# Sequence edits in a nanobody modelled against an anti-sigma factor

The target was an anti-sigma factor from an Actinomycetota bacterium, possibly a single domain of that protein. The site was mainly helical, with acidic side chains beside a hydrophobic patch, and the binder was a 125-residue nanobody. Every structure and outcome described here was computed, and none was measured.

Target sequence: MEETENQIHVELPVKKEYARLLRLIVSGVASRMNFDLDGVDDLKIAVEEAYLMAMRGKVNSPLKTSFDMMADRLQITFQGTTRSQAGTEDQKENFGNFILDAVVDEMEINQSNTDFNVRMVKYL

Starting nanobody: DVQLVESGGGLVQPGGSLRLSCAASGRSSRRIVIGWFRQAPGKAREFVVAISRQGNKLDAVSLEGRFTISRDNAKNTVYLQINSLRPEDTAVYYCASIYPLSAAGLLPDAEADYWGQGTLVTVSS

Predicted complex (target, then binder):
């Protein structure tokens, strides 16, 4: 196809201690793509907040993540299934949305009683 | 590093209005969220309102829309419009940057990374 088909897939338990692992991974990915320091910091915040969203939504382990390194952007996706009693109270979701909107250029968050999907994009 | 400089405080009558300014400089990743806090005499500092770099807003429920935050990214300045001022609004108002790693798991009542020196608002009774 084309030389921009660079994807990294990571499956993680949904446990607090693994949020920092994602931060390290995205820091390496973003540095390899020549994001500046502010962009790297923004992406670190984005993956941590998205991971916290998964924890608050009681997403089942494992959480599936992908890092799609495109010519002009990094696309990150989180995918998982939720427990039947996933609370979607607006207070903490509003704060998470507020943080993500501040650090990424595009986002889509789809959270239901059964599915958790987050897509984030940061342009170079 | 970030510098934050507040201005616009002063003495106002009850029912009046005041506009505070917060001029911010430094790394953009440290200015993602700019917020206002206030500290009345003898009380703990409390969160008032915040605005993201992209203009989304988060405010304290108890303020009932009397406080309006806005942001001019070209001037790197955040504004707080305070309307219908009451004596209980008397406080030192602080502009602060909230670095989201420290706030990512917390509500806006978490400590900010950088603070301005504060500007005094006095509402005469």
């Amino acid at each position: 196809m084309e030389e921009t088909e660079n994807q990294i897939h990571v499956e993680l338990p949904v446990k607090k201690e693994y949020a920092r692992l994602l931060r390290l991974i995205v820091s390496g990915v973003a540095s390899r793509m020549n994001f500046d320091l502010d962009g790297v910091d923004d992406l670190k915040i984005a993956v941590e907040e998205a991971y916290l969203m998964a924890m608050r939504g009681k997403v089942n382990s494992p959480l599936k993540t992908s890092f799609d390194m495109m010519a002009d952007r990094l696309q990150i996706t989180f995918q998982g299934t939720t427990r039947s009693q996933a609370g979607t109270e607006d207070q903490k979701e509003n704060f998470g949305n507020f943080i993500l909107d501040a650090v990424v250029d595009e986002m889509e968050i789809n959270q239901s009683n059964t599915d958790f999907n987050v897509r984030m994009v940061k342009y170079l | 590093d970030v510098q934050l400089v507040e201005s616009g405080g002063g003495l106002v009558q009850p029912g009046g209005s005041l506009r505070l300014s917060c001029a911010a400089s430094g790394r953009s990743s440290r200015r993602i969220v700019i917020g206002w806090f206030r500290q009345a005499p003898g009380k703990a500092r409390e969160f008032v309102v915040a605005i993201s770099r992209q203009g989304n807003k988060l405010d304290a429920v108890s303020l009932e829309g009397r406080f309006t935050i806005s942001r001019d990214n070209a001037k790197n300045t955040v504004y707080l419009q305070i309307n219908s001022l009451r004596p209980e609004d008397t406080a030192v108002y602080y502009c602060a940057s909230i670095y989201p790693l420290s706030a990512a798991g917390l509500l806006p009542d978490a400590e900010a990374d950088y603070w301005g020196q504060g500007t005094l608002v006095t509402v005469s009774s």

Residues are numbered sequentially along each chain, without an antibody numbering scheme. In the starting model, the binder's CDR1 faced target D38 and D41, CDR2 covered target F95, F98 and A102, and CDR3 rested on target I45 and I99. Each trial edited the nanobody and was compared with the baseline, the best design up to that point.

Trial 1. The predicted affinity of I32R/L58F/A103R/A104L came out ahead of the baseline. In CDR1, R32 traded packing on target V103 for a salt bridge with target D42, which binder R53 lost. In CDR2, F58 kept the leucine's contacts with target F95 and F98 and also reached Q91 and N94. In CDR3, L104 packed on target K16 and L52, while R103 only grazed target E48. Broader packing plausibly helped, although no edit was isolated. All four were carried forward.

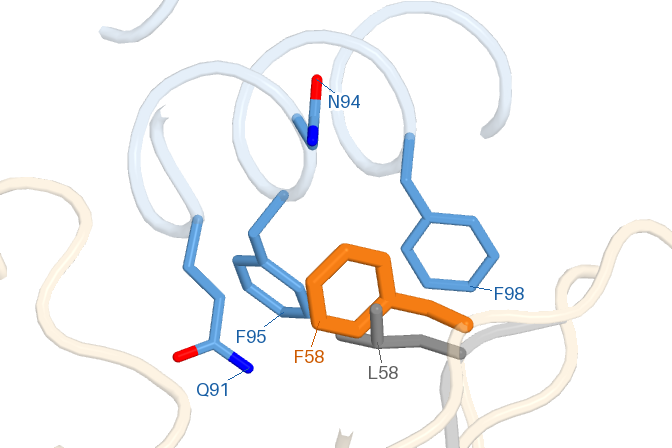
L58F beside target Q91, N94, F95 and F98, with the old side chain in gray, the new one in orange and target residues in blue. Each close-up shows one of several predicted models, with close polar atoms joined by dashes; the discussion ignores those that don't recur across predictions.

Trial 2. With L106D/A112Y, the modelled interaction was weakened. Binder L106 had brushed target K92, but neither new CDR3 side chain held a steady contact. The nanobody shifted, and its R31 gained salt bridges with target D38 and D42, while its R32 lost D42 and its S29 lost contacts with D38 and D41. The edited side chains did not readily explain this movement. Both edits were discarded.

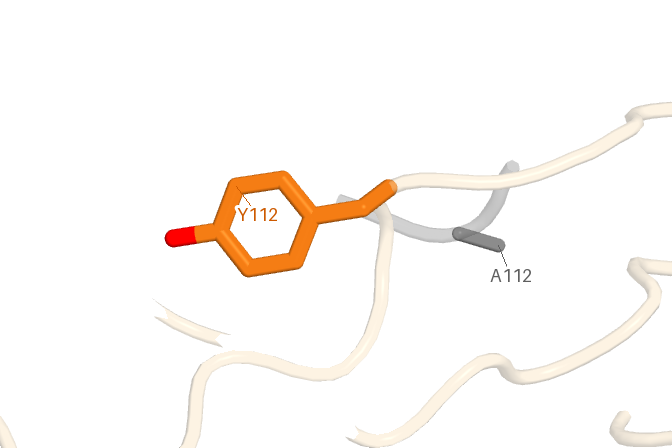
A112Y, with no target residue near enough to be drawn.

Trial 3. The computed binding outcome for R32K/F58L/L106F/P108I was a large loss. Binder K32 paired with target D105 instead of D42, and L58 no longer reached target Q91 and N94. In CDR3, I108 lost the proline's packing on target Q91, and F106 only skimmed target F95. The pose moved, breaking the salt bridges from binder R27 to target D38 and D41. New contacts with target D101 and E48 apparently did not compensate, and the baseline stood.

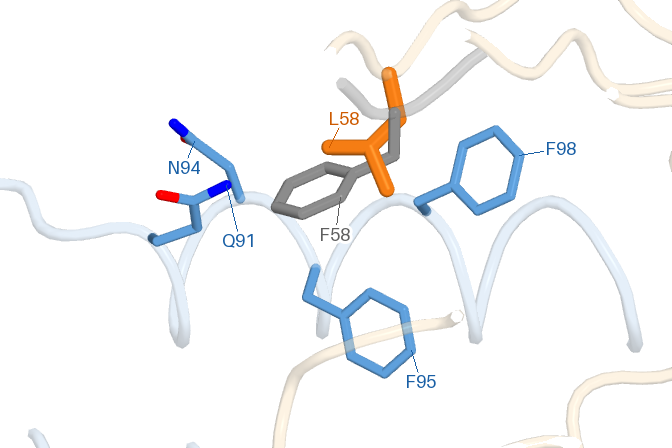
F58L with target Q91, N94, F95 and F98.

Trial 4. Q54D/L106D was predicted to bind more weakly than the baseline. In CDR2, Q54 had formed a hydrogen bond to the backbone of target D101, and neither new aspartate engaged the target steadily. Aspartate is shorter than glutamine and lacks its side-chain hydrogen-bond donor, so it probably suited this acidic neighbourhood poorly. Neither edit was kept.

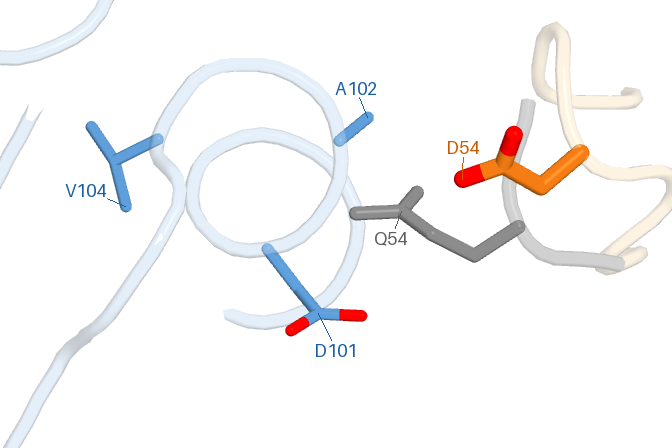
Q54D with target D101, A102 and V104.

Trial 5. The predicted affinity of Q54D/E111K fell far behind the baseline. Binder position 54 again lost its hydrogen bond, and position 111 in CDR3 had no steady contact as either residue. The pose shifted, binder R27 lost both salt bridges, and binder R31 approached the like charge of target K122. Q54D was shared with the previous trial, but its part in the loss was not isolated. The baseline was retained.

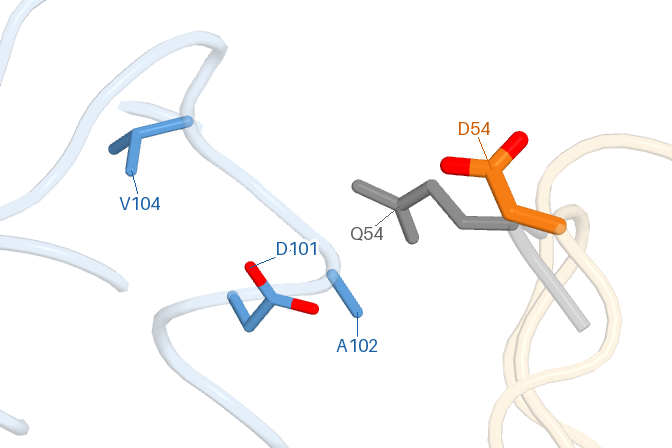
Q54D in the Q54D/E111K variant, near target D101, A102 and V104.

Trial 6. In the L107T/A112Y variant, the computed interaction was weakened. The CDR3 threonine gave up a marginal contact with target K92, and Y112 again found no steady partner. Binder R31 replaced R32 in pairing with target D42 and lay close to target K122, while binder S29 lost contacts with target D38 and D41. A similar rearrangement in trial 2 suggested an indirect effect of A112Y. The pair was dropped.

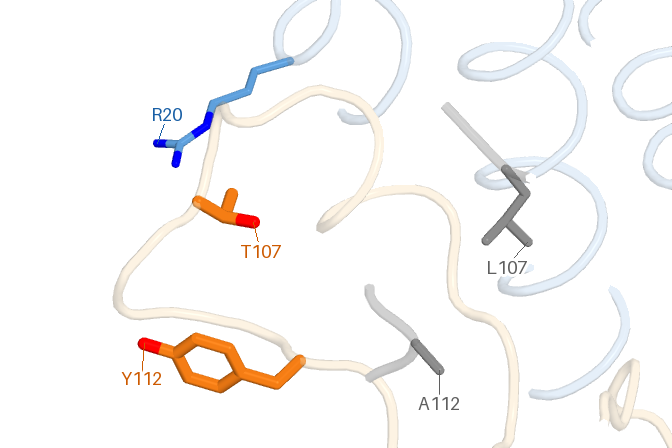
L107T/A112Y with target R20, the old binder laid onto the new pose.

Trial 7. For G105N/L107T, the predicted binding outcome was a gain. Both CDR3 positions lost slight contacts with target K92, and N105 merely grazed target L52, so their own contacts did not explain the result. Elsewhere, binder Y99 gained a hydrogen bond to the backbone of target D42, while binder S29 lost one to D41. The loop may have settled more favourably. Both edits entered the baseline.

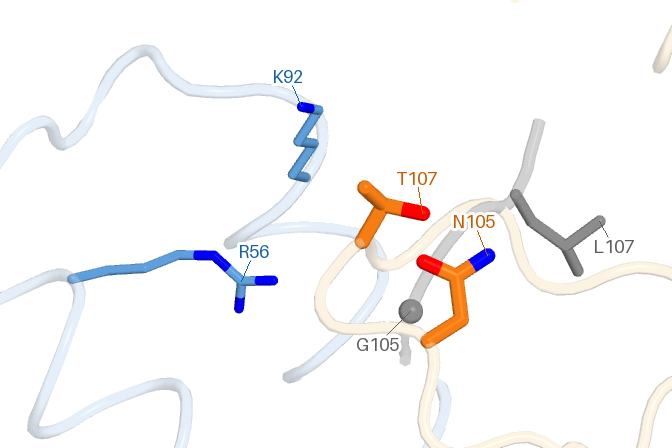
G105N/L107T with target R56 and K92, the old binder laid onto the new pose.

Trial 8. Modelled binding of Y99T/L101D/L106D/P108I was weaker than in the baseline. Binder Y99 and L101 had both packed on target D41 and I45, with hydrogen bonds from Y99 to target D42 and from the L101 backbone to target R23. These contacts disappeared, and the aspartate at binder position 101 sat near the like charge of target E48. Binder D106 traded packing on target L52 for a salt bridge with K92, and I108 preserved packing on target F95. The losses around I45 probably dominated, and no edit was kept.

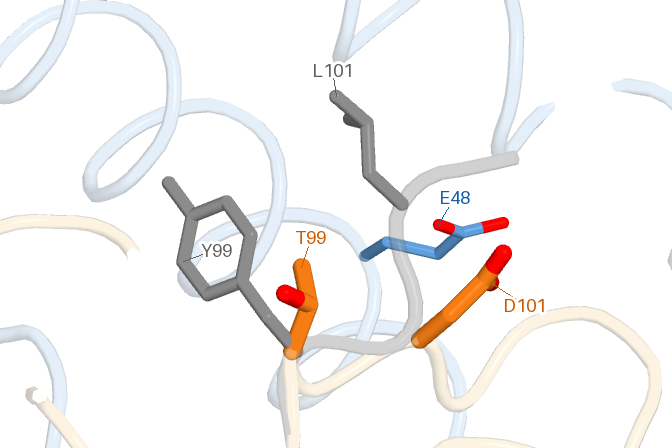
L101D and Y99T with target E48, the old binder laid onto the new pose.

Trial 9. The expected affinity of R27N/I98V/P100I/L101R came out far behind the baseline. Binder N27 lost the arginine's salt bridges with target D38 and D41, and V98 lost light contacts with target F95 and I99. Binder I100 packed on target A102 instead of I45 and I99, while R101 scarcely reached I45, and the pose shifted. A positive charge was apparently no substitute for the leucine's packing, although other anchors changed with it. The baseline was unchanged.

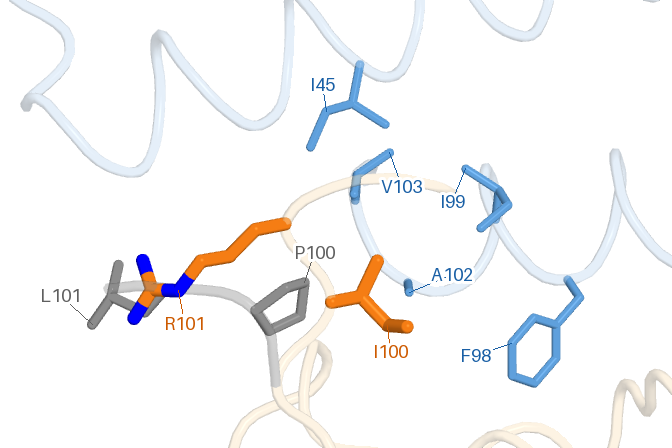
P100I and L101R with target I45, F98, I99, A102 and V103, the old binder laid onto the new pose.

Trial 10. With N105G/L106D, the predicted interaction was strengthened. The restored glycine had no steady contact, while D106 exchanged packing on target L52 for packing and a salt bridge with target K92. Binder R103 paired with target E48 and took over packing on L52, although binder E111 now lay near the like charge of target E49. L106D had appeared in three weaker variants, so its value seemed to depend on the accompanying residues. Both edits were carried forward.

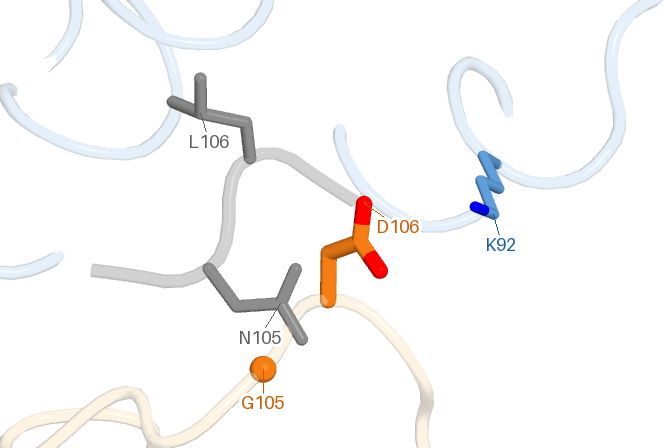
L106D and N105G with target K92, the old binder laid onto the new pose.

Trial 11. The modelled binding outcome for S52K/L101I was a heavy loss. In CDR2, K52 kept packing on target F98 and A102 and added a salt bridge with target D101, but binder Q54 and N56 lost their hydrogen bonds to that residue. Binder I101 touched target R23 and I45, without the leucine's packing on D41 and K44 or its backbone hydrogen bond. Binder Y99 also lost a hydrogen bond to target D42. One new ion pair apparently could not offset these losses, and both edits were rejected.

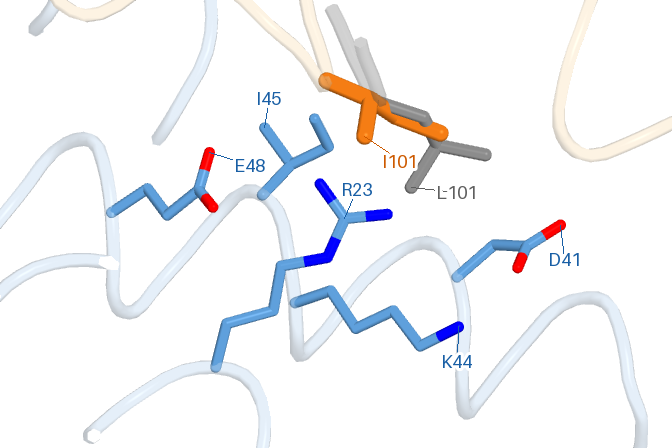
L101I with target R23, D41, K44, I45 and E48.

Trial 12. F58Y/P100W was predicted to bind far more weakly than the baseline. No reliable pose emerged, so the new contacts could not be assessed. Binder P100 had fitted against target I45 and I99, where tryptophan may have been too bulky, although the added hydroxyl at binder position 58 could also have contributed. Neither edit was retained.

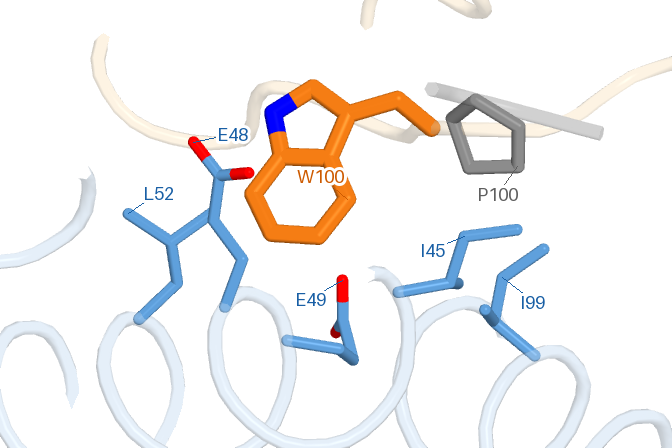
P100W with target I45, E48, E49, L52 and I99.

Trial 13. The computed affinity of A112Y alone fell far behind the baseline, and the model could not place the nanobody with confidence. Binder A112 had no steady target contact, so no lost interaction explained the result. The large ring may have disturbed the conformation of CDR3, an inference consistent with trials 2 and 6. Alanine was kept.

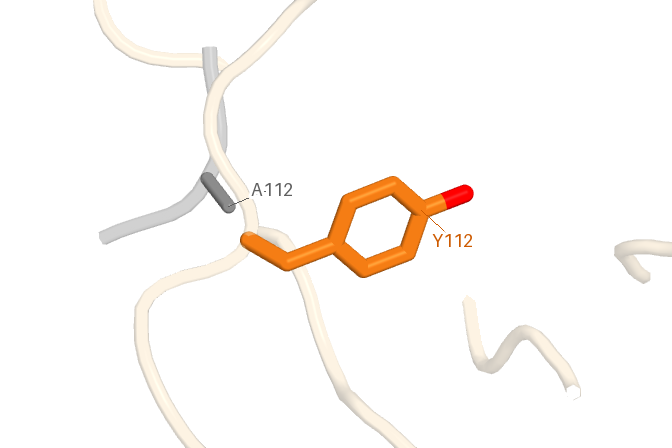
A112Y as a single edit, with no target residue within drawing range.

Trial 14. In the R31I/K57T/F58H/L101D variant, the predicted interaction was greatly weakened. Binder I31 lost the arginine's salt bridges with target D38 and D42. H58 kept target N94, F95 and F98 but not Q91, and binder position 57 grazed F98 as before. The aspartate at binder position 101 lost the leucine's contacts and only brushed target E48, while binder Y99 lost its hold on D42. Removing both charge pairing and packing probably accounted for the decline. The baseline stood.

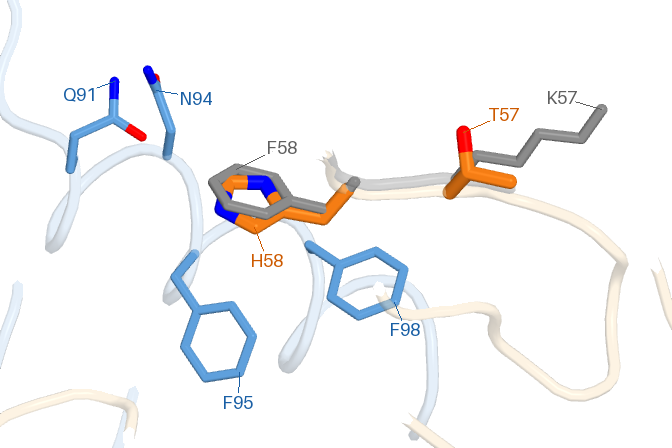
F58H and K57T with target Q91, N94, F95 and F98.

Trial 15. For E111K alone, the computed binding outcome was a gain. Lysine replaced a like-charge approach to target E49 with a salt bridge and still packed on target F95. Binder F47, I98 and L104 gained packing on target F95, I99 and E48, respectively, although binder R103 lost E48 and L52 and binder Q54 lost its hydrogen bond to target D101. Charge complementarity was the likely benefit. In trial 5, this lysine had accompanied Q54D on an earlier baseline and had found no partner. Here it was kept.

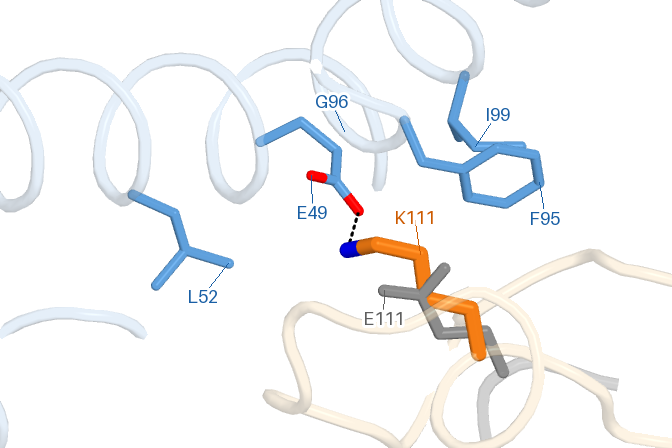
E111K with target E49, L52, F95, G96 and I99.

The design from trial 15 was the best overall. It carried I32R/L58F/A103R/A104L/L106D/L107T/E111K and was predicted to bind far better than the starting nanobody, with a confidently modelled interface.

Final nanobody: DVQLVESGGGLVQPGGSLRLSCAASGRSSRRRVIGWFRQAPGKAREFVVAISRQGNKFDAVSLEGRFTISRDNAKNTVYLQINSLRPEDTAVYYCASIYPLSRLGDTPDAKADYWGQGTLVTVSS

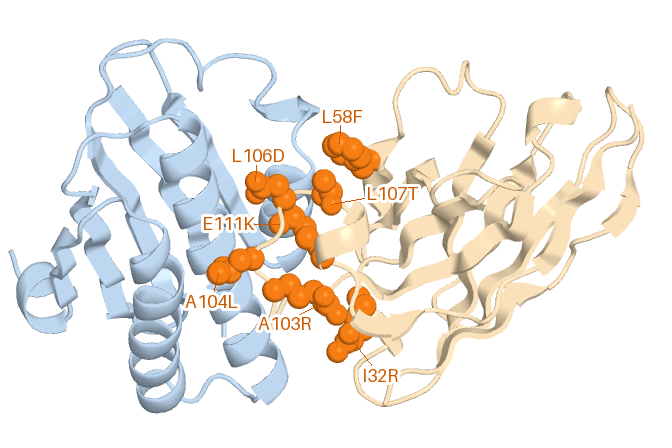
The whole final complex, with the target in pale blue, the binder in pale orange and side chains that differ from the start as orange spheres.

Overall, the predictions favoured a hydrophobic centre bordered by complementary charges. Target F95, F98 and I99 were covered by binder V33, F47, F58, I98 and P108, with phenylalanine at 58 and a small serine at 52. Around target I45, the favoured binder residues were a hydrogen-bonding tyrosine at 99, a compact proline at 100 and leucine at 101. The acidic edge suited basic side chains, with binder R31 at target D38 and D42, R53 at D42, and K111 at E49. Neutral Q54 reached the backbone of target A102, and binder D106 found a basic partner, first target K92 and finally R56.

The predictions disfavoured tyrosine at binder position 112, even though the alanine there made no steady contact. Variants with aspartate at 54, lysine at 52, a larger residue at 100, a charged or β-branched residue at 101, or loss of a CDR1 arginine also fared worse, although these edits were tested only in combination.